The binder covers a mixed surface of helix, strand and loop on an alpha-amylase-like C-terminal domain-containing protein from Vibrio. Aromatic and other nonpolar side chains lie there alongside charged ones.

Target sequence: MEASEWLPIYQKWIGIRKQYKALQSGSLQWLYCDEQVMVFVRQWKEEAIVVAFNLDEYERNVNLPLWQVGLNAKQLHQLLDKGEVVSGERHFSVNIPAMNCRIWQIE

Starting binder, an 80-residue minibinder: SEARRKLREARRRLRATDDPEEKQRLAKIIVEQYELLLPAGEVGGPAARFRGSLSPAQRRRLRELLVAFRIALDAPPSSQ

Co-folded model of the target and the binder:
Amino acid sequence: MEASEWLPIYQKWIGIRKQYKALQSGSLQWLYCDEQVMVFVRQWKEEAIVVAFNLDEYERNVNLPLWQVGLNAKQLHQLLDKGEVVSGERHFSVNIPAMNCRIWQIE
Amino acid sequence: SEARRKLREARRRLRATDDPEEKQRLAKIIVEQYELLLPAGEVGGPAARFRGSLSPAQRRRLRELLVAFRIALDAPPSSQ
């Protein structure tokens, strides 16, 4: 595979990482993990970023127990698809599309 | 396979540890094992059995996701 095909993908995610201190130096806690779906949160002070990956060829719905990691969140704001907001209290039910990812800022 | 064994062990240890540095190390091991399993078509449990039907485009997409996964997990160079 030619390096030019991977550079835009790498640059995109490095750019996202540079925008959020939590993705640079934040802690790491797992919210959900099975053989195809991985969801974790990284935290730096008041900044918390949830990252989810779905390696399955089917969409997955996952319940995220944000309260268990000490987060009193009300909304998750999708950083890759502007305008997507997921509301919740103790648990957040999220959809992760097939062979895709989601990255949310906790609000 | 050895990659699947390492994946299961890393996930088990990840649930058992409170050490932030060990959590980071185990997370990188998990990504590394998924990267090894993807070319062989052996991703995960029951669903993995039809990974032999993955198209080249699907394999490319999964590899892209694993690159993103690794970047999201990586610690800053100076501290890790």

All structures here are predicted, and each binding outcome is computed from the modelled interface rather than measured. Every variant mutates the incumbent, the best binder so far, and is compared with it.

## Variant 1: position 76

Problem: Binder P76, in a loop, has no stable target contact. What does P to V at position 76 do?

Solution: The mutation is predicted to be harmless, and the incumbent stays. V76 only grazes target R17, probably burying too little surface to matter.

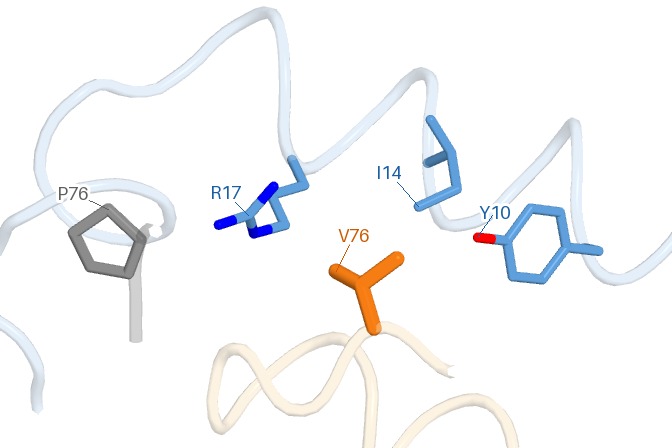
P to V at position 76 near target Y10, I14 and R17, with the old binder overlaid on the new pose (old side chain gray, new orange, target blue). Dashes in these pictures mark polar contacts in a single prediction; the text follows the consensus of the predictions, so the two can differ.

## Variant 2: position 71

Problem: Binder I71, in helix 4, rests against target Y10, W13, I14 and R17. What follows from I to V at position 71?

Solution: The modelled interaction is about as strong, so the incumbent remains. V71 keeps those partners and adds a backbone hydrogen bond to target R17. The smaller branched side chain apparently suffices.

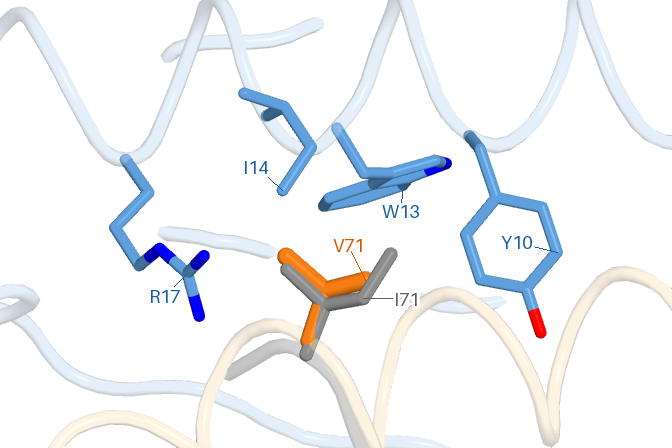
I to V at position 71, with target Y10, W13, I14 and R17.

## Variant 3: positions 14, 48 and 74

Problem: Binder L14 touches target W30, binder A48 has no lasting contact, and binder D74 brushes target R17, L23, Q24 and R42. How do L to K at position 14, A to H at position 48 and D to F at position 74 fare?

Solution: The variant is predicted to bind worse and is dropped. K14 meets target C33 instead, H48 makes no steady contact, and F74 only skims target R17. Losing either a nonpolar contact or an acid near arginines could be responsible.

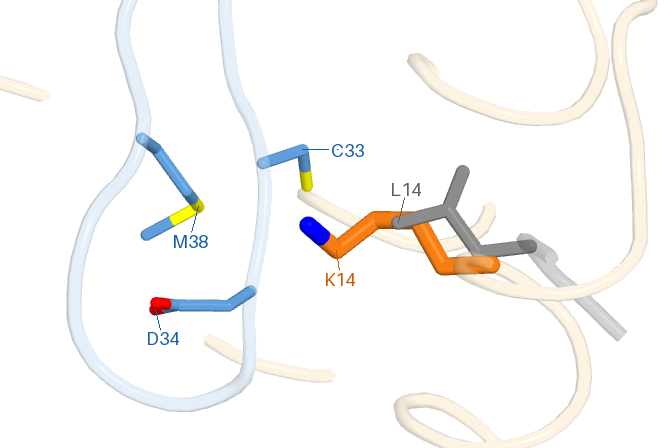
L to K at position 14 near target C33, D34 and M38, with the old binder overlaid on the new pose.

## Variant 4: position 14

Problem: Binder L14, in helix 1, lies against target W30. What happens with L to F at position 14?

Solution: This is predicted to be harmless, and the incumbent holds. F14 reaches target W30 and C33, but binder F69 loses target W30 and binder L73 loses target L28. Gains and losses may cancel.

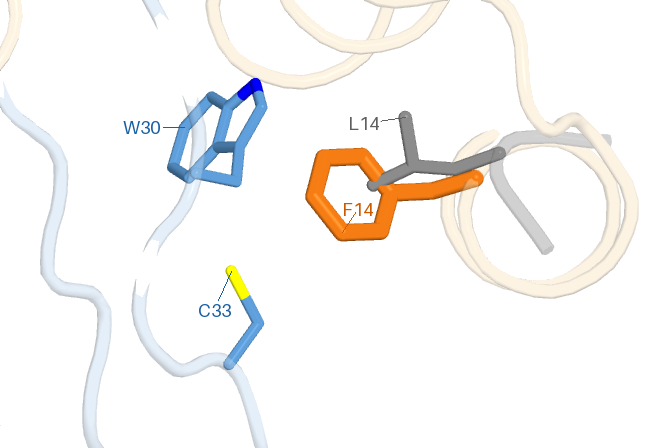
L to F at position 14 beside target W30 and C33, with the old binder overlaid on the new pose.

## Variant 5: positions 11 and 63

Problem: Binder R11 touches target C33 and D34, and binder R63 touches target W6. What comes of R to H at position 11 with R to E at position 63?

Solution: Predicted binding is about the same, and neither is kept. H11 just brushes target C33, while E63 still meets target W6. Neither positive charge seems essential in this pose.

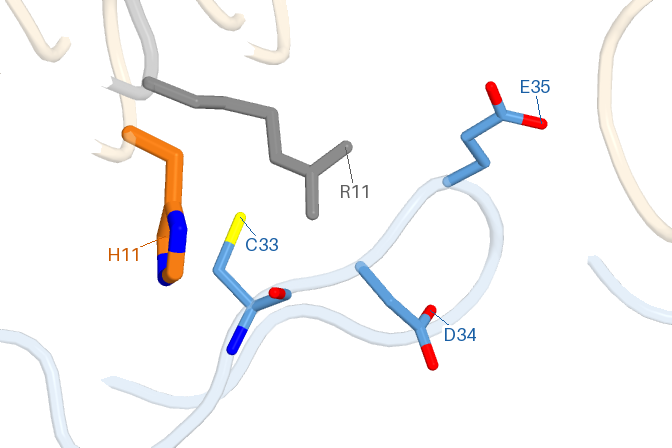
R to H at position 11, with target C33, D34 and E35.

## Variant 6: positions 23 and 72

Problem: Binder K23 grazes target L28 and Q29. Binder A72 touches target F40 and V51, and its backbone hydrogen-bonds to target R42. What do K to R at position 23 and A to L at position 72 do?

Solution: The pair is predicted to be harmless, leaving the incumbent in place. R23 lies on target W30. L72 trades target F40 for W13 and I103, keeping V51 and the hydrogen bond. This nonpolar patch seems to accommodate leucine.

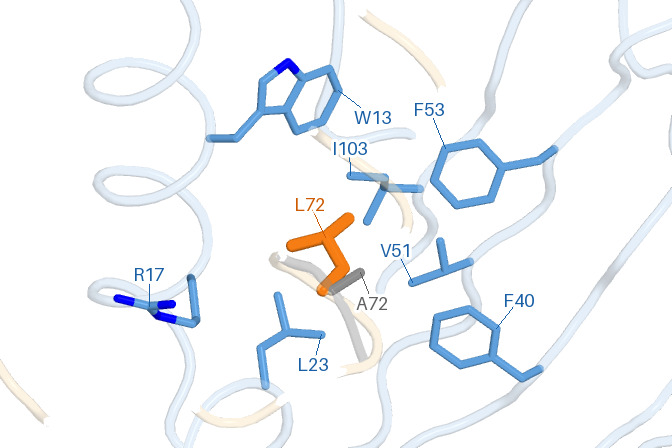
A to L at position 72 among target W13, F40, V51, F53 and I103.

## Variant 7: position 67

Problem: Binder V67, in helix 4, leans on target Y10. What is the effect of V to A at position 67?

Solution: The modelled interaction hardly changes, and valine stays. A67 still reaches target Y10, so a methyl group may be enough here.

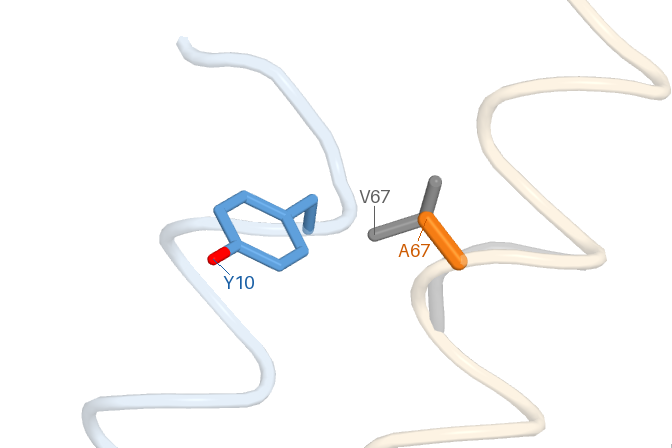
V to A at position 67 beside target Y10.

## Variant 8: position 11

Problem: Binder R11, in helix 1, contacts target C33 and D34. How does R to K at position 11 fare?

Solution: It is predicted to be harmless and is not adopted. K11 retains only target C33. Together with the histidine result, this suggests a tolerant position.

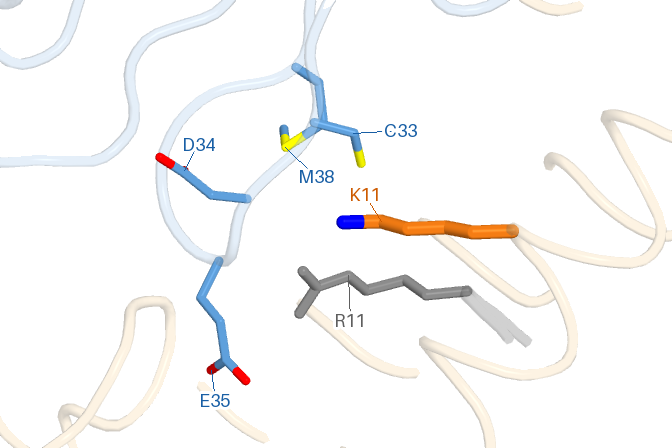
R to K at position 11, with target C33, D34, E35 and M38.

## Variant 9: positions 34 and 65

Problem: Binder Y34 touches target E35, M38 and L55 and hydrogen-bonds to the backbone of target D34 and E35. Binder L65 sits among target F53, L55, M99, N100 and C101. What follows from Y to R at position 34 with L to W at position 65?

Solution: The variant is predicted to bind far worse and is discarded. The binder cannot be placed reliably, so its new contacts are unknown. Tryptophan may crowd its site, or arginine may suit the nonpolar neighbours poorly.

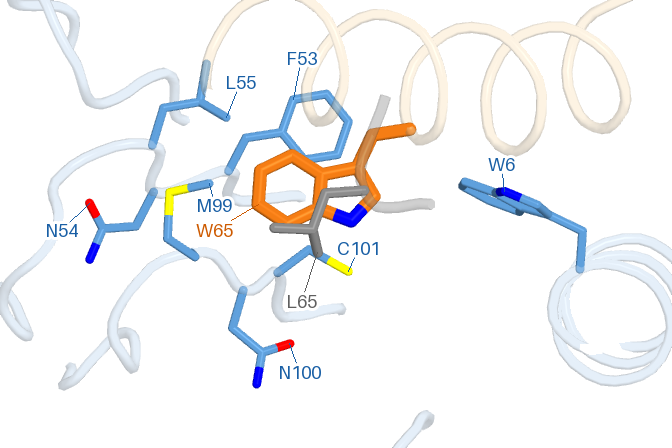
L to W at position 65, with target F53, L55, M99, N100 and C101.

## Variant 10: position 64

Problem: Binder E64, in helix 4, touches target I9. What does E to Y at position 64 do?

Solution: Predicted binding stays level, so glutamate remains. Y64 keeps target I9 and adds M1, but contact with the chain's end may be too loose to help.

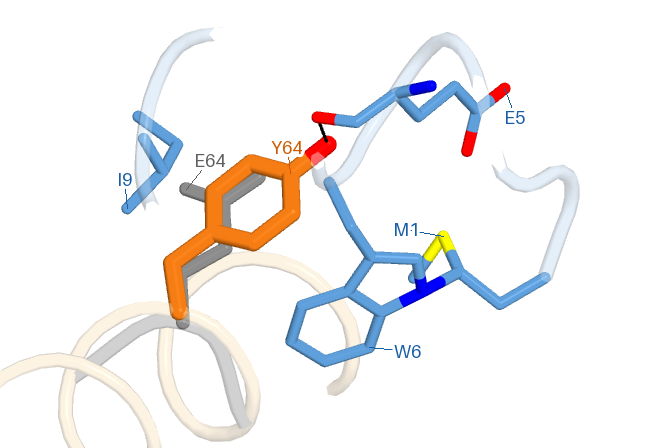
E to Y at position 64, with target M1, E5, W6 and I9.

## Variant 11: position 39

Problem: Binder P39, in helix 2, makes no consistent target contact. What happens with P to R at position 39?

Solution: The mutation is predicted to be helpful, and this variant becomes the incumbent. R39 lies against target W6, and the pose shifts. Binder R15 gains target E35 and binder P20 and K23 gain target W30, although binder Y34 and R61 lose hydrogen bonds. Arginine pairs well with aromatic rings, and removing proline may also relax the helix.

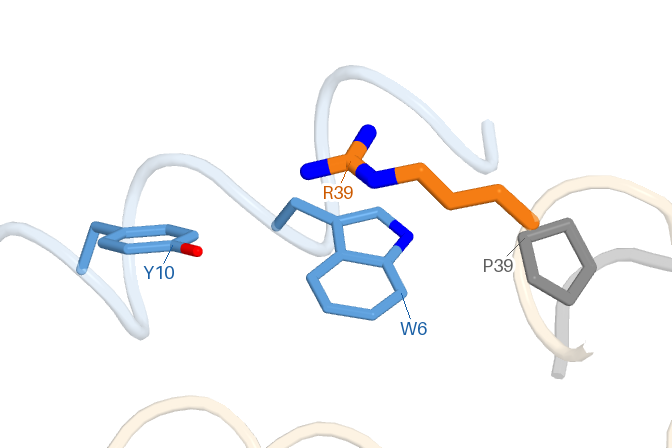
P to R at position 39 near target W6 and Y10, with the old binder overlaid on the new pose.

## Variant 12: positions 14 and 75

Problem: Binder L14 now touches target C33, and binder A75 touches target L28. What comes of L to F at position 14 with A to I at position 75?

Solution: The modelled interaction gets weaker, and both are dropped. F14 spreads across target W30, C33 and M38, while I75 has no stable contact. F14 alone was tolerated earlier, which casts suspicion on I75, but the pose has since changed.

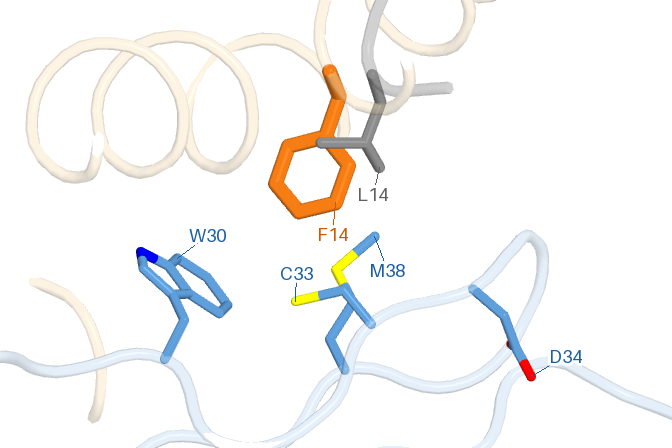
L to F at position 14, with target W30, C33, D34 and M38.

## Variant 13: positions 4, 41 and 65

Problem: Binder R4 and G41 have no regular target partners, while binder L65 contacts target F53, L55, M99, N100 and C101. How do R to L at position 4, G to K at position 41 and L to V at position 65 fare?

Solution: The variant is predicted to bind better, and all three enter the incumbent. L4 and K41 form no steady contacts, and V65 keeps only target N100. Binder L62 gains target M99, and the backbone of binder D74 bonds to target R17. A smaller residue at 65 may let helix 4 settle, though its contribution is not isolated.

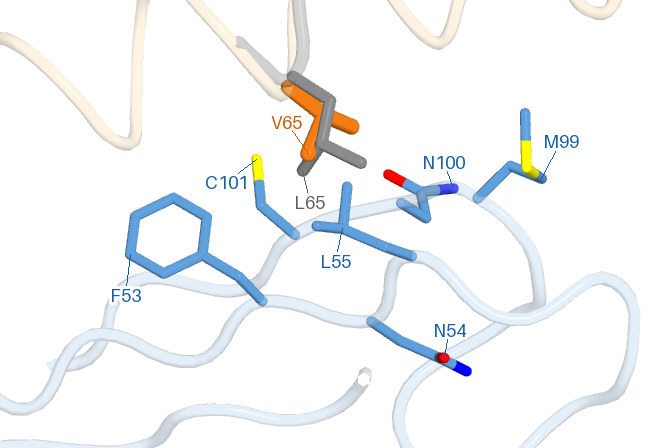
L to V at position 65, with target F53, L55, M99, N100 and C101.

## Variant 14: positions 15 and 30

Problem: Binder R15 forms a salt bridge with target E35, and binder I30 grazes target L55. What do R to K at position 15 and I to E at position 30 do?

Solution: Together they are predicted to be harmful, so the incumbent stands. K15 touches target E35 without the salt bridge, and E30 skims target E35, M38 and L55. The lost ion pair or the new acid near an acidic neighbour could each explain this.

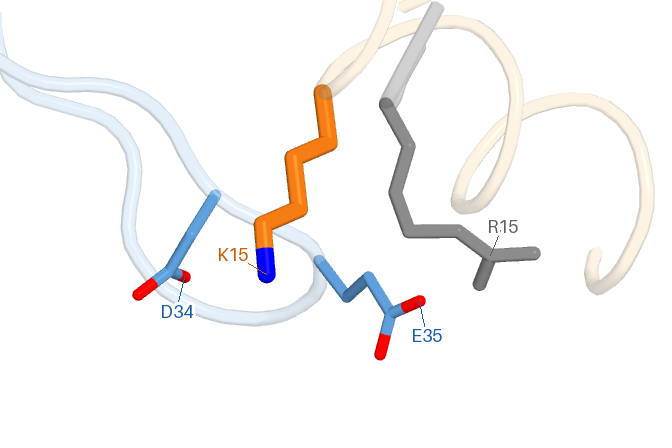
R to K at position 15, with target D34 and E35.

## Variant 15: positions 52 and 69

Problem: Binder G52, in helix 3, has no lasting contact, and binder F69, in helix 4, meets target M38, F40 and F53. What follows from G to A at position 52 with F to M at position 69?

Solution: The modelled interaction gets stronger, making this the incumbent. A52 still has no stable partner, and M69 exchanges target F40 for L55. Binder I71 and D74 lose backbone hydrogen bonds to target R17, so contacts alone do not explain the gain. Flexible methionine may fit better, or alanine may steady its helix.

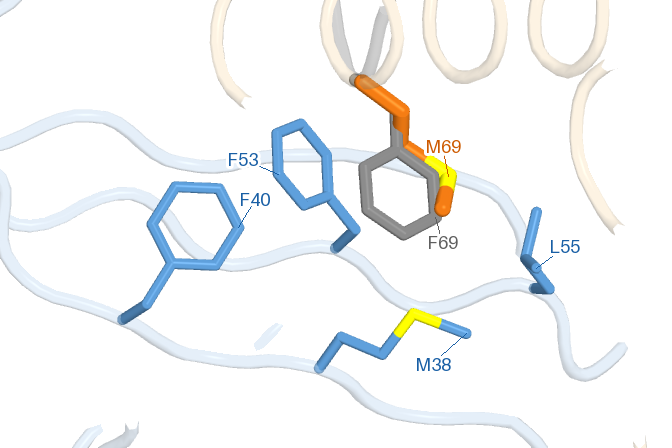
F to M at position 69 among target M38, F40, F53 and L55.

## Variant 16: positions 34, 35 and 74

Problem: Binder Y34 touches target L55, binder E35 touches target W6 and hydrogen-bonds to Y10, and binder D74 forms a salt bridge with target R17. What comes of Y to I at position 34, E to D at position 35 and D to Y at position 74?

Solution: This variant is predicted to bind worse and is set aside. I34 keeps target L55, but the shorter D35 only brushes target W6, and Y74 has no steady contact. Losing the hydrogen bond and salt bridge is a plausible cause.

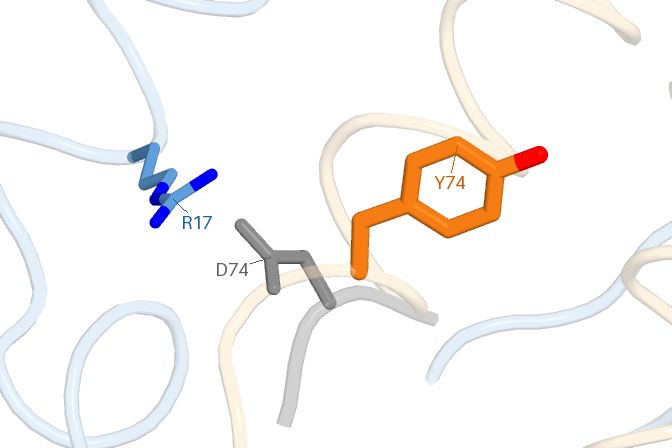
D to Y at position 74 near target R17.

## Variant 17: position 41

Problem: Binder K41, in a loop, lightly touches target E2. What does K to R at position 41 do?

Solution: It is predicted to be harmless, and lysine stays. R41 has no consistent contact, suggesting that the touch on target E2 matters little.

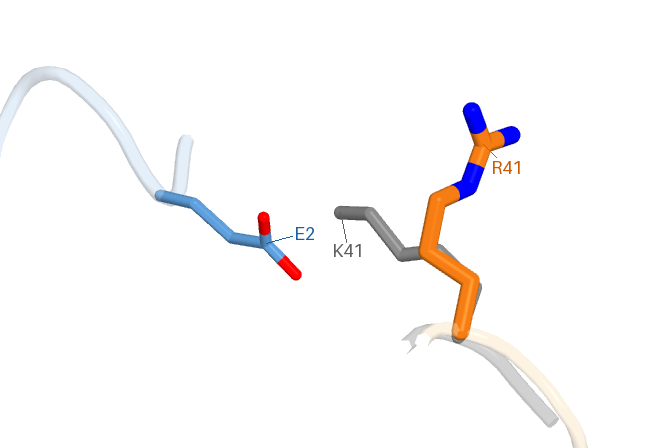
K to R at position 41 near target E2.

## Variant 18: position 62

Problem: Binder L62, in helix 4, rests against target M99. What happens with L to E at position 62?

Solution: The mutation is predicted to be harmful and is not kept. E62 still meets target M99, but binder Q58 loses it. A carboxylate is probably costly to bury against methionine.

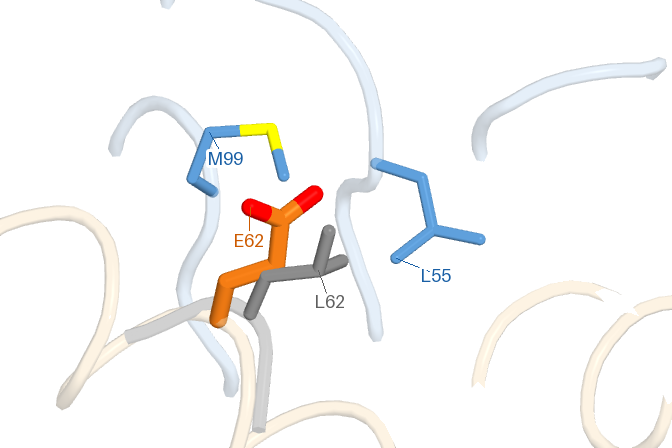
L to E at position 62, with target L55 and M99.

## What the predictions favor

The best design is variant 15, which is predicted to bind far better than the start, with a confidently modelled interface. It carries L4, R39, K41, A52, V65 and M69.

Final binder: SEALRKLREARRRLRATDDPEEKQRLAKIIVEQYELLLRAKEVGGPAARFRASLSPAQRRRLREVLVAMRIALDAPPSSQ

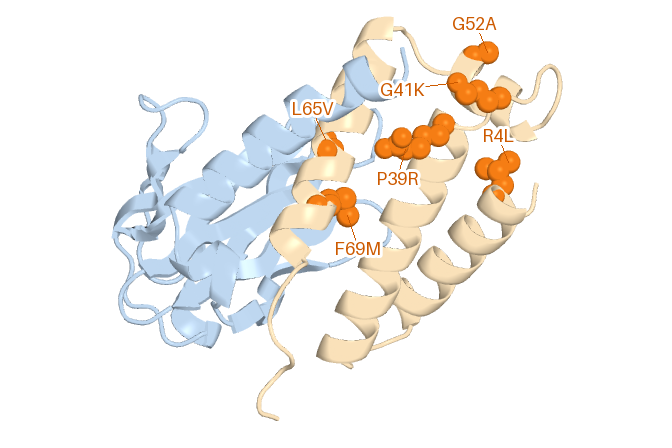
The final complex, with the target pale blue, the binder pale orange and side chains that differ from the start as orange spheres.

The predictions favor a largely nonpolar face on binder helix 4. Binder L62 covers target M99, V65 and M69 meet target F53, V67 and I71 lie along target W13, and A72 and L73 cover target F40. Modest size suits position 65 and flexibility suits 69, although both mutations arrived with others.

Around this core, the models favor arginine at binder position 39 against target W6, the only gain traced to a single mutation. They also appear to favor keeping binder R15 for target E35, binder E35 for target Y10 and binder D74 for target R17. Binder positions 11, 41, 64, 67, 71 and 76 tolerate the substitutions tried, mostly in the earlier pose.

The clearest single change to avoid is an acid at binder position 62. Arginine at 34 combined with tryptophan at 65 gives the largest predicted loss. Aromatic residues at 74, lysine at 14 or 15, glutamate at 30, isoleucine at 34 or 75 and aspartate at 35 also deserve caution, though each appears only alongside other mutations.